# Redesigning a nanobody against an acyl carrier protein

The target is an acyl carrier protein from Rhodobacterales, possibly a single domain of it: MPNDLIHHALTSEIAARRPDIDAAALRDPAATLNDLGIDSLMVVDLIMEFAERYGADLETVLDGVEPPQSLADFTALLSTFQQKAA

The starting nanobody is: QVQLVESGGGSVQAGGSLRLSCAASGNTSIIGNMGWFRQGPGKEREGVASISWDSGSTYYTDSVKGRFTISQDNAKNTIYLQMNSLKPEDTAMYFCAGRHFPLRGLRPFSFFAYWGRGTQVTVSS

A model of the two together, with the target as the first chain:
């Protein structure tokens, strides 16, 4: 899958912050962040982490973007951080 | 961890005025911006007005400039939307929304994370 590496990196960071979340639930890309108990503050923290990791400018990569609702949405957003990095 | 509660909606005739309020509670220290959005029947949700909590800087969508005013009372963790010269096309569910402090420099209506349940505004001709 084109986003497998990014999905894995994202779920690894979630697991590090929330070891209480079932690892099987994190493998489902359709899982919603709300159902996983991932609040918007954690989403922002992860966005800032991956923006720094990939050298992405937040204003550029978040322009016109709504907060992700699922692991798949989040992975897709983070893939744009990597693609838009200089 | 942040709750937003709107009030002040209702029905008015065209040319009338309404004032909406939105009280924020919970961990309000994480909020950098607040705003008002609206969704009319069969339409996508759109930004109306936003305000920066730290600077008080405001932004308005073009269709409401000169008619609507967003303001804040930080002691009460509350924002307001004064809506004057209301038109039938202003009829919508109005939502209060909040954006996290680290994202406070983004474009005025991008990436709002906290949302109220909405208050209905109906403007009859």
């Amino acid at each position: 899958m084109p986003n497998d590496l990014i999905h894995h990196a994202l779920t690894s960071e979630i697991a590090a912050r929330r070891p209480d979340i079932d690892a099987a639930a994190l493998r489902d890309p359709a899982a919603t962040l709300n159902d996983l108990g991932i609040d918007s503050l954690m989403v922002v923290d992860l966005i800032m982490e991956f923006a720094e990791r990939y050298g992405a400018d937040l204003e550029t990569v978040l322009d016109g973007v709504e907060p992700p609702q699922s692991l798949a949405d989040f992975t897709a957003l983070l893939s744009t951080f990597q693609q838009k990095a200089a | 961890q942040v709750q937003l509660v709107e009030s002040g909606g209702g029905s008015v005739q065209a040319g009338g005025s309404l004032r909406l309020s939105c009280a924020a509670s919970g961990n309000t220290s994480i909020i950098g911006n607040m705003g008002w959005f609206r969704q009319g029947p069969g339409k996508e949700r759109e930004g109306v007005a936003s305000i920066s909590w730290d600077s008080g800087s405001t932004y308005y969508t073009d269709s409401v400039k000169g008619r609507f005013t967003i303001s804040q009372d930080n002691a009460k963790n509350t924002i307001y939307l004064q809506m004057n010269s209301l038109k039938p096309e202003d009829t919508a569910m109005y939502f209060c929304a909040g954006r996290h402090f680290p994202l406070r420099g983004l474009r005025p209506f991008s990436f709002f994370a906290y949302w109220g349940r909405g208050t209905q505004v109906t403007v009859s001709s």

Numbering runs sequentially along each chain, with no antibody scheme. The target site has a hydrophobic patch on helices, including Leu41, Val43, Val44, Ile47, Met48 and Leu62, beside a loop carrying Val65, Pro67 and Pro68. Its polar residues are Ser40 and the acidic Glu59, Asp63 and Glu66.

The nanobody meets this surface mainly through its third binding loop, CDR3. All structures and binding effects here are computed estimates that still need experimental confirmation.

## Lysine in place of Leu106

With lysine in place of the binder's Leu106, predicted affinity goes down. This CDR3 leucine rests against the target's Glu59 and Leu62, whereas the variant has no reliable pose. Losing hydrophobic contact may cost more than a positive charge near Glu59 repays, and the starting design stays.

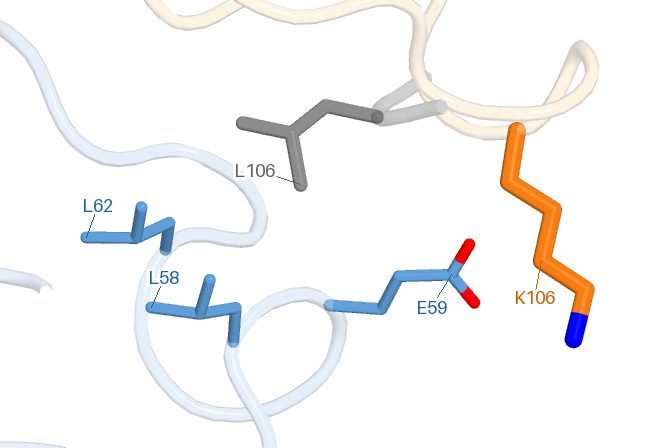
Lysine (orange) in place of Leu106 (gray), laid onto the earlier pose, with target Leu58, Glu59 and Leu62 in blue. These views use one predicted model apiece and draw its polar contacts as dashes; the description keeps to bonds found in a majority of the models.

## Tryptophan in place of Tyr114

Incorporating tryptophan in place of Tyr114 in CDR3 is predicted to leave affinity about the same. The tyrosine hydrogen-bonds to the target's Ser40, which the tryptophan only grazes. That particular bond seems dispensable, but the larger ring brings no advantage and is not kept.

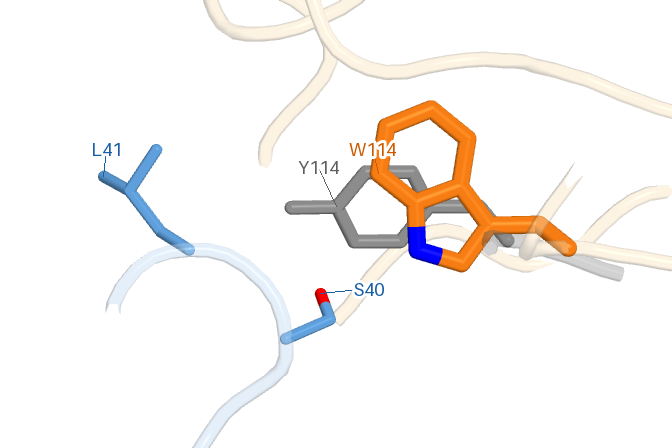
Tryptophan in place of Tyr114, with target Ser40 and Leu41.

## Phenylalanine in place of Leu106, leucine in place of Phe112

Modelled engagement of the target wanes with phenylalanine in place of Leu106 and leucine in place of Phe112. Beforehand, Leu106 lies against target Glu59 and Leu62, while Phe112 skims target Pro67. The variant cannot be placed with confidence, and either CDR3 substitution could be responsible, so both are dropped.

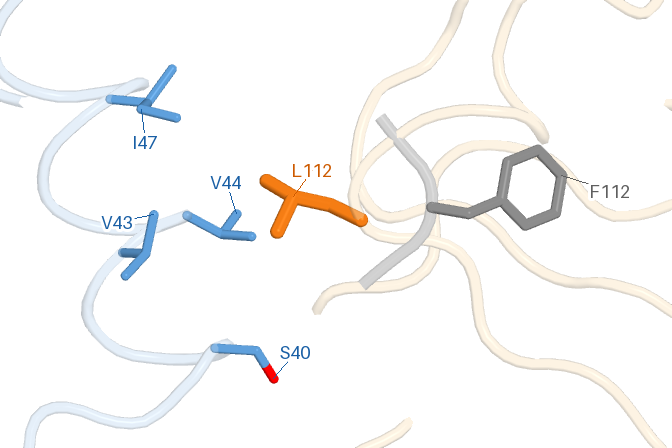
Leucine in place of Phe112, with target Ser40, Val43, Val44 and Ile47.

## Lysines in place of Gly105 and Arg107

Putting lysines in place of Gly105 and Arg107 in CDR3 is expected to improve binding. Lys107 keeps the arginine's salt bridge to target Asp63 and also packs against it. Lys105, like the glycine, only brushes target Glu59. Closer packing or extra positive charge near these acids may help, and the pair carries forward as the best design so far.

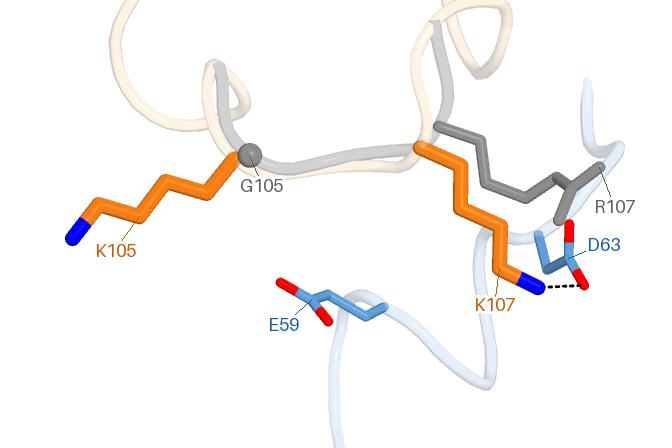
Lysines in place of Gly105 and Arg107, with target Glu59 and Asp63.

## Aspartate in place of Ile30, leucine in place of Ala113

It would seem that aspartate in place of Ile30 and leucine in place of Ala113 leave predicted affinity higher. Position 30, in CDR1, hardly reaches target Leu41 either way. In CDR3, Leu113 settles against target Ser40 and Pro67, which alanine only grazes. The longer side chain plausibly fills spare room, though neither substitution is tested alone. Both join the best design so far.

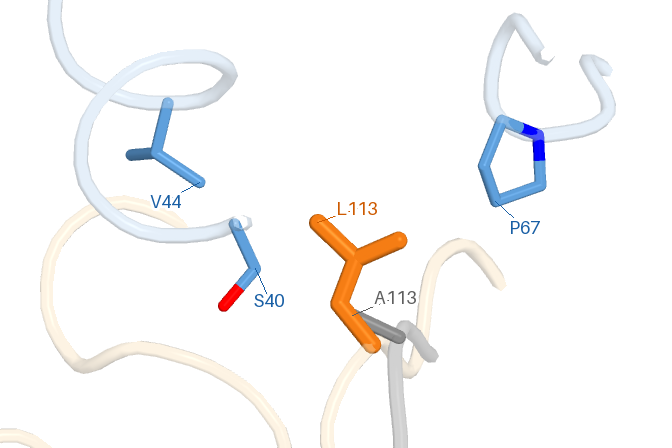
Leucine in place of Ala113, with target Ser40, Val44 and Pro67.

## Asparagine in place of His100, glycine in place of Leu113

With asparagine in place of His100 and glycine in place of Leu113, computed affinity goes down sharply. His100, in CDR3, hydrogen-bonds to target Ser40 and packs against Ser40, Leu41 and Val44, while Leu113 covers target Ser40 and Pro67. The variant has no dependable pose, perhaps because shrinking both side chains removes too much packing surface. Neither substitution is kept.

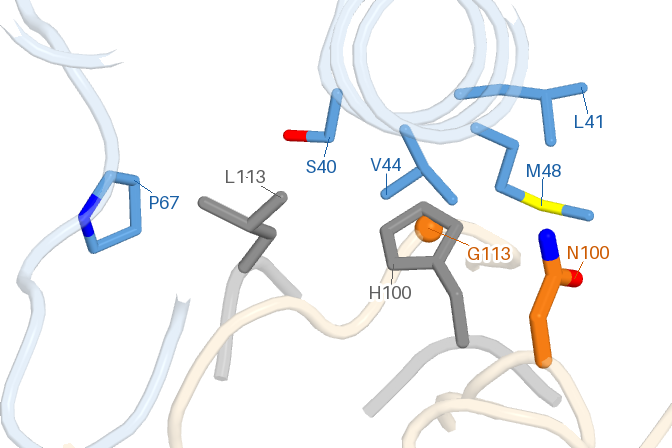
Asparagine in place of His100 and glycine in place of Leu113, with target Ser40, Leu41, Val44, Met48 and Pro67.

## Phenylalanine in place of Leu103, leucine in place of Phe111

Incorporating phenylalanine in place of Leu103 and leucine in place of Phe111 is predicted to reduce affinity greatly. In the best design so far, Leu103 touches target Val44, and Phe111 sits among target Ile47, Leu62, Val65 and Pro67. The swap preserves CDR3's composition yet leaves the pose uncertain, suggesting that shape matters as well as hydrophobicity. It is set aside.

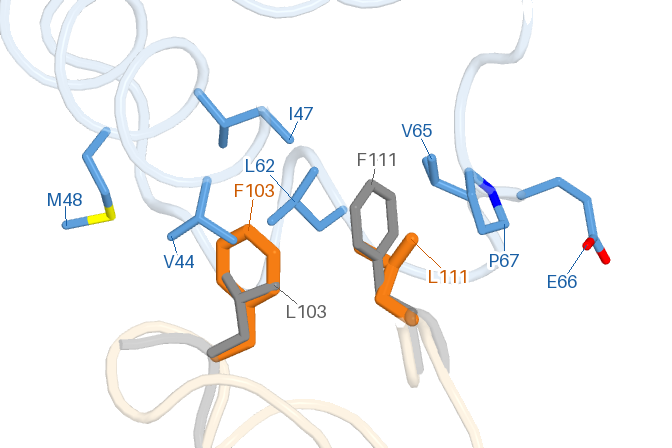
Phenylalanine in place of Leu103 and leucine in place of Phe111, with target residues including Val44, Ile47, Leu62, Val65 and Pro67.

## Leucine in place of Phe101

Modelled engagement persists essentially unchanged with leucine in place of Phe101. Neither side chain makes lasting contact with the target, despite lying in CDR3, which may explain the indifference. Phenylalanine stays.

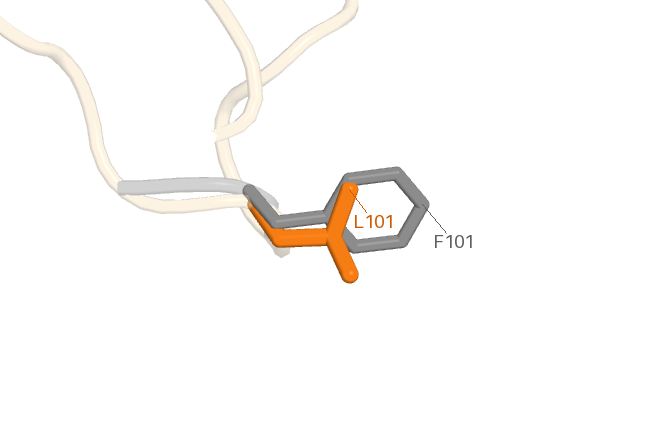
Leucine in place of Phe101, with no target residue near enough to draw.

## Tyrosine in place of Phe111

Tyrosine in place of Phe111 is expected to weaken binding severely. The only addition is a hydroxyl on the ring that nestles against target Ile47, Leu62, Val65 and Pro67, yet no trustworthy pose emerges. This hydrophobic spot probably lacks the room or the hydrogen-bond partner a hydroxyl needs, so Phe111 remains.

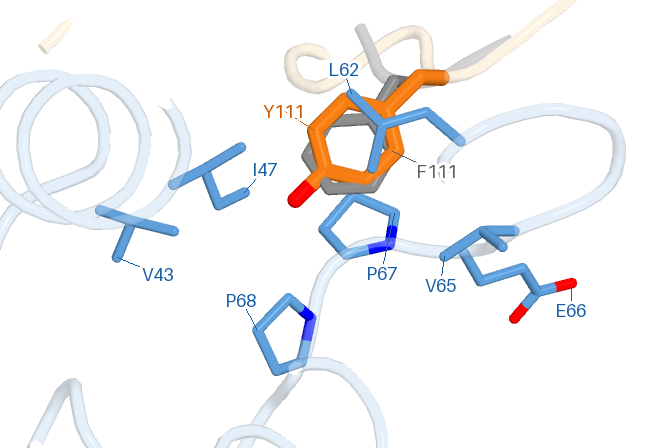
Tyrosine in place of Phe111, with target residues including Ile47, Leu62, Val65 and Pro67.

## Asparagine in place of Lys107, threonine in place of Ser110

It would seem that asparagine in place of Lys107 and threonine in place of Ser110 leave predicted affinity about where it was. At position 107, the salt bridge to target Asp63 becomes a hydrogen bond. Thr110 leans on that same aspartate, where serine has no stable contact.

Elsewhere, the binder's Gln1 gains a hydrogen bond to the backbone of target Ser40, and its Leu113 stops packing against that serine. Gains and losses may cancel, and the pair is not carried forward.

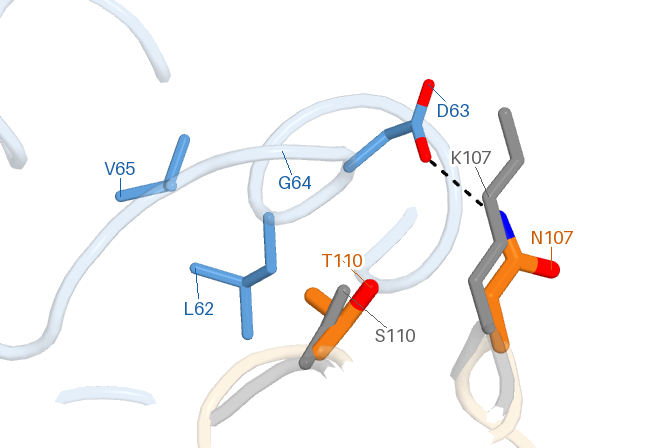
Asparagine in place of Lys107 and threonine in place of Ser110, with target Leu62, Asp63, Gly64 and Val65.

## Leucine in place of Phe111, phenylalanine in place of Tyr114

With leucine in place of Phe111 and phenylalanine in place of Tyr114, predicted affinity falls steeply. Tyr114 by now only skims target Ser40 and Leu41, while Phe111 still sits against target Ile47, Leu62, Val65 and Pro67. Losing the ring at 111 is a plausible cause, but the pose is unresolved and the two effects cannot be separated. Both substitutions are discarded.

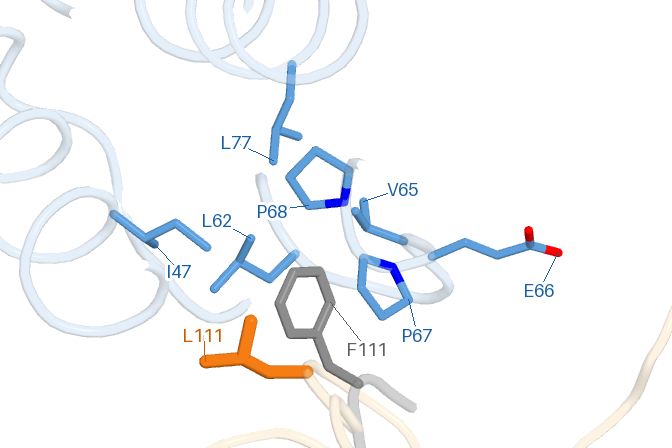
Leucine in place of Phe111, with target residues including Ile47, Leu62, Val65, Pro67 and Leu77.

## Glycine in place of Tyr114

Incorporating glycine in place of Tyr114 is predicted to cut affinity sharply. The variant cannot be positioned reliably, and tyrosine's faint contact with target Ser40 and Leu41 does not explain so large a loss. Glycine may make the end of CDR3 too flexible. It is not adopted.

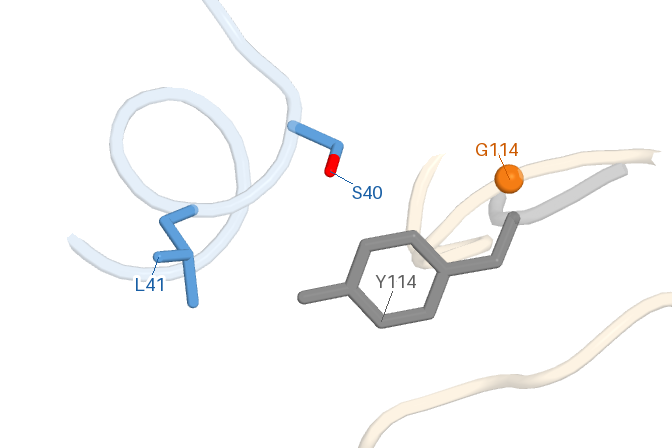
Glycine in place of Tyr114, laid onto the earlier pose, with target Ser40 and Leu41.

## Isoleucine in place of His100, tyrosine in place of Lys105

Computed engagement wanes dramatically with isoleucine in place of His100 and tyrosine in place of Lys105. Isoleucine cannot reproduce histidine's side-chain hydrogen bonding at target Ser40, and tyrosine removes a positive charge from a residue that now rests on target Glu59. With no convincing pose for the variant, either loss could matter. Both substitutions are left behind.

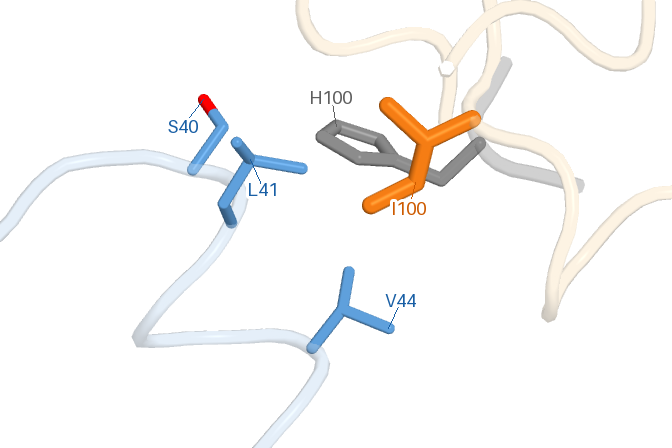
Isoleucine in place of His100, with target Ser40, Leu41 and Val44.

## Aspartate in place of Tyr114

Aspartate in place of Tyr114 is expected to improve binding. Where tyrosine only brushes target Ser40 and Leu41, aspartate hydrogen-bonds to Ser40, and the binder's Leu113 gains contact with target Val43. A compact hydrogen-bond acceptor may let this stretch sit closer without glycine's looseness. This becomes the best design so far.

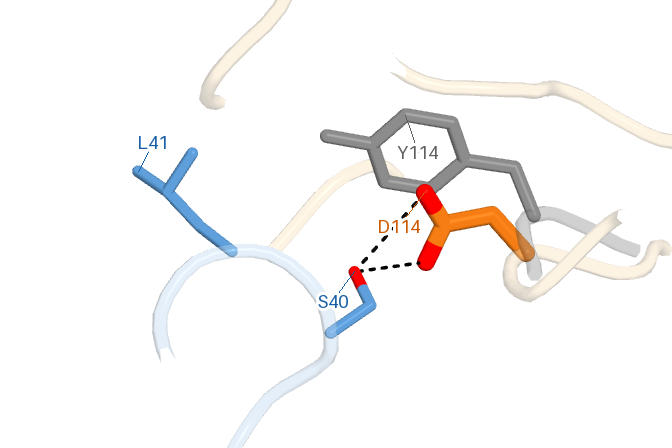
Aspartate in place of Tyr114, with target Ser40 and Leu41.

## Phenylalanine in place of Pro102

It would seem that phenylalanine in place of Pro102 leaves modelled affinity lower. Either residue packs against target Val44 and Met48, but with phenylalanine the binder's His100 loses its hydrogen bond to target Ser40 and its packing against Ser40 and Leu41. Added bulk or the loss of proline's rigidity probably shifts this part of CDR3, and proline stays.

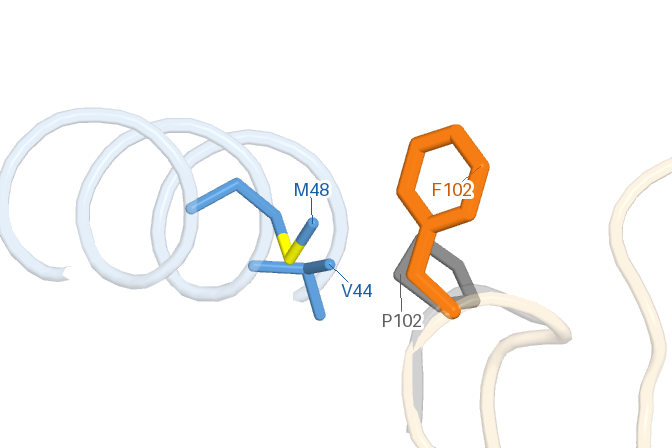
Phenylalanine in place of Pro102, with target Val44 and Met48.

## Phenylalanine in place of Asn27

With phenylalanine in place of Asn27 in CDR1, predicted affinity goes up. Neither residue touches the target consistently, so the contacts do not explain the gain. The substitution joins the best design so far.

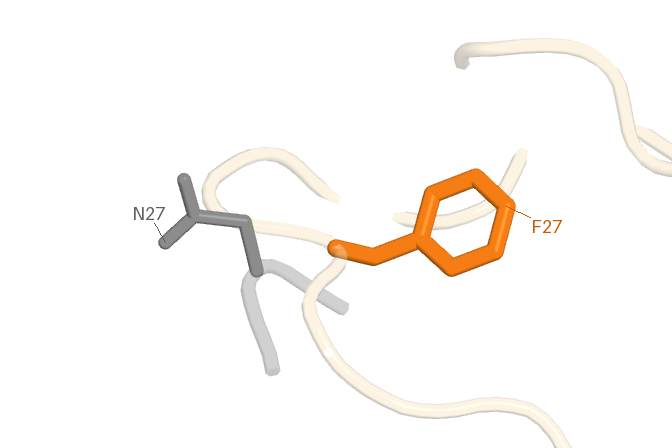
Phenylalanine in place of Asn27, with no target residue near enough to draw.

## Arginine in place of Phe111

Incorporating arginine in place of Phe111 is expected to reduce affinity drastically. The ring now contacts target Ile47, Leu62, Val65, Glu66, Pro67, Pro68 and Leu77, whereas the variant finds no reliable pose. Despite Glu66, these surroundings are mostly nonpolar and probably suit a long, charged side chain poorly. Phenylalanine is retained.

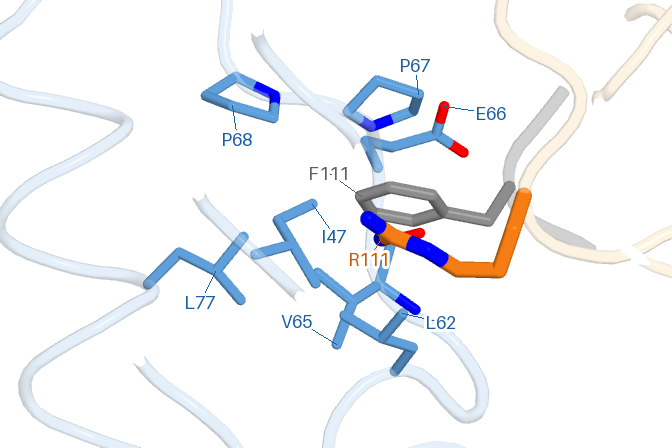
Arginine in place of Phe111, laid onto the earlier pose, with target residues including Ile47, Leu62, Glu66 and Leu77.

## The final design

The best design overall carries Phe27, Asp30, Lys105, Lys107, Leu113 and Asp114. It is predicted to bind far better than the starting nanobody, with a confidently modelled interface.

Its sequence is: QVQLVESGGGSVQAGGSLRLSCAASGFTSDIGNMGWFRQGPGKEREGVASISWDSGSTYYTDSVKGRFTISQDNAKNTIYLQMNSLKPEDTAMYFCAGRHFPLRKLKPFSFFLDWGRGTQVTVSS

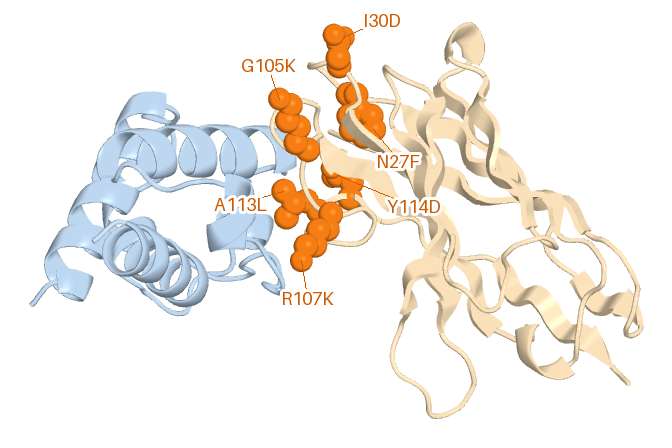
The final complex, with the target pale blue, the binder pale orange and side chains that differ from the start as orange spheres.

## What this target wants from a binder

The predictions favor a CDR3 that fits the hydrophobic patch closely. At binder position 111 they favor phenylalanine, against target Ile47, Leu62 and the adjoining loop. The binder's Pro102, Leu103 and Leu106 extend the packing over target Val44, Met48 and Leu62, and its Leu113 reaches target Val43 and Pro67.

Around that core, they favor polar partners: histidine at 100 and aspartate at 114 to hydrogen-bond with target Ser40, and lysines at 105 and 107 near target Glu59 and Asp63. The salt bridge at 107 looks negotiable, since asparagine does about as well alongside Thr110. Phenylalanine at 27 helps for reasons the contacts leave open.

The predictions argue against a hydroxyl or positive charge at binder position 111, lysine at 106, a bulky ring at 102 and glycine at 114. Designs that replace His100 or put leucine at 111 also fare much worse, though that evidence comes only from paired substitutions.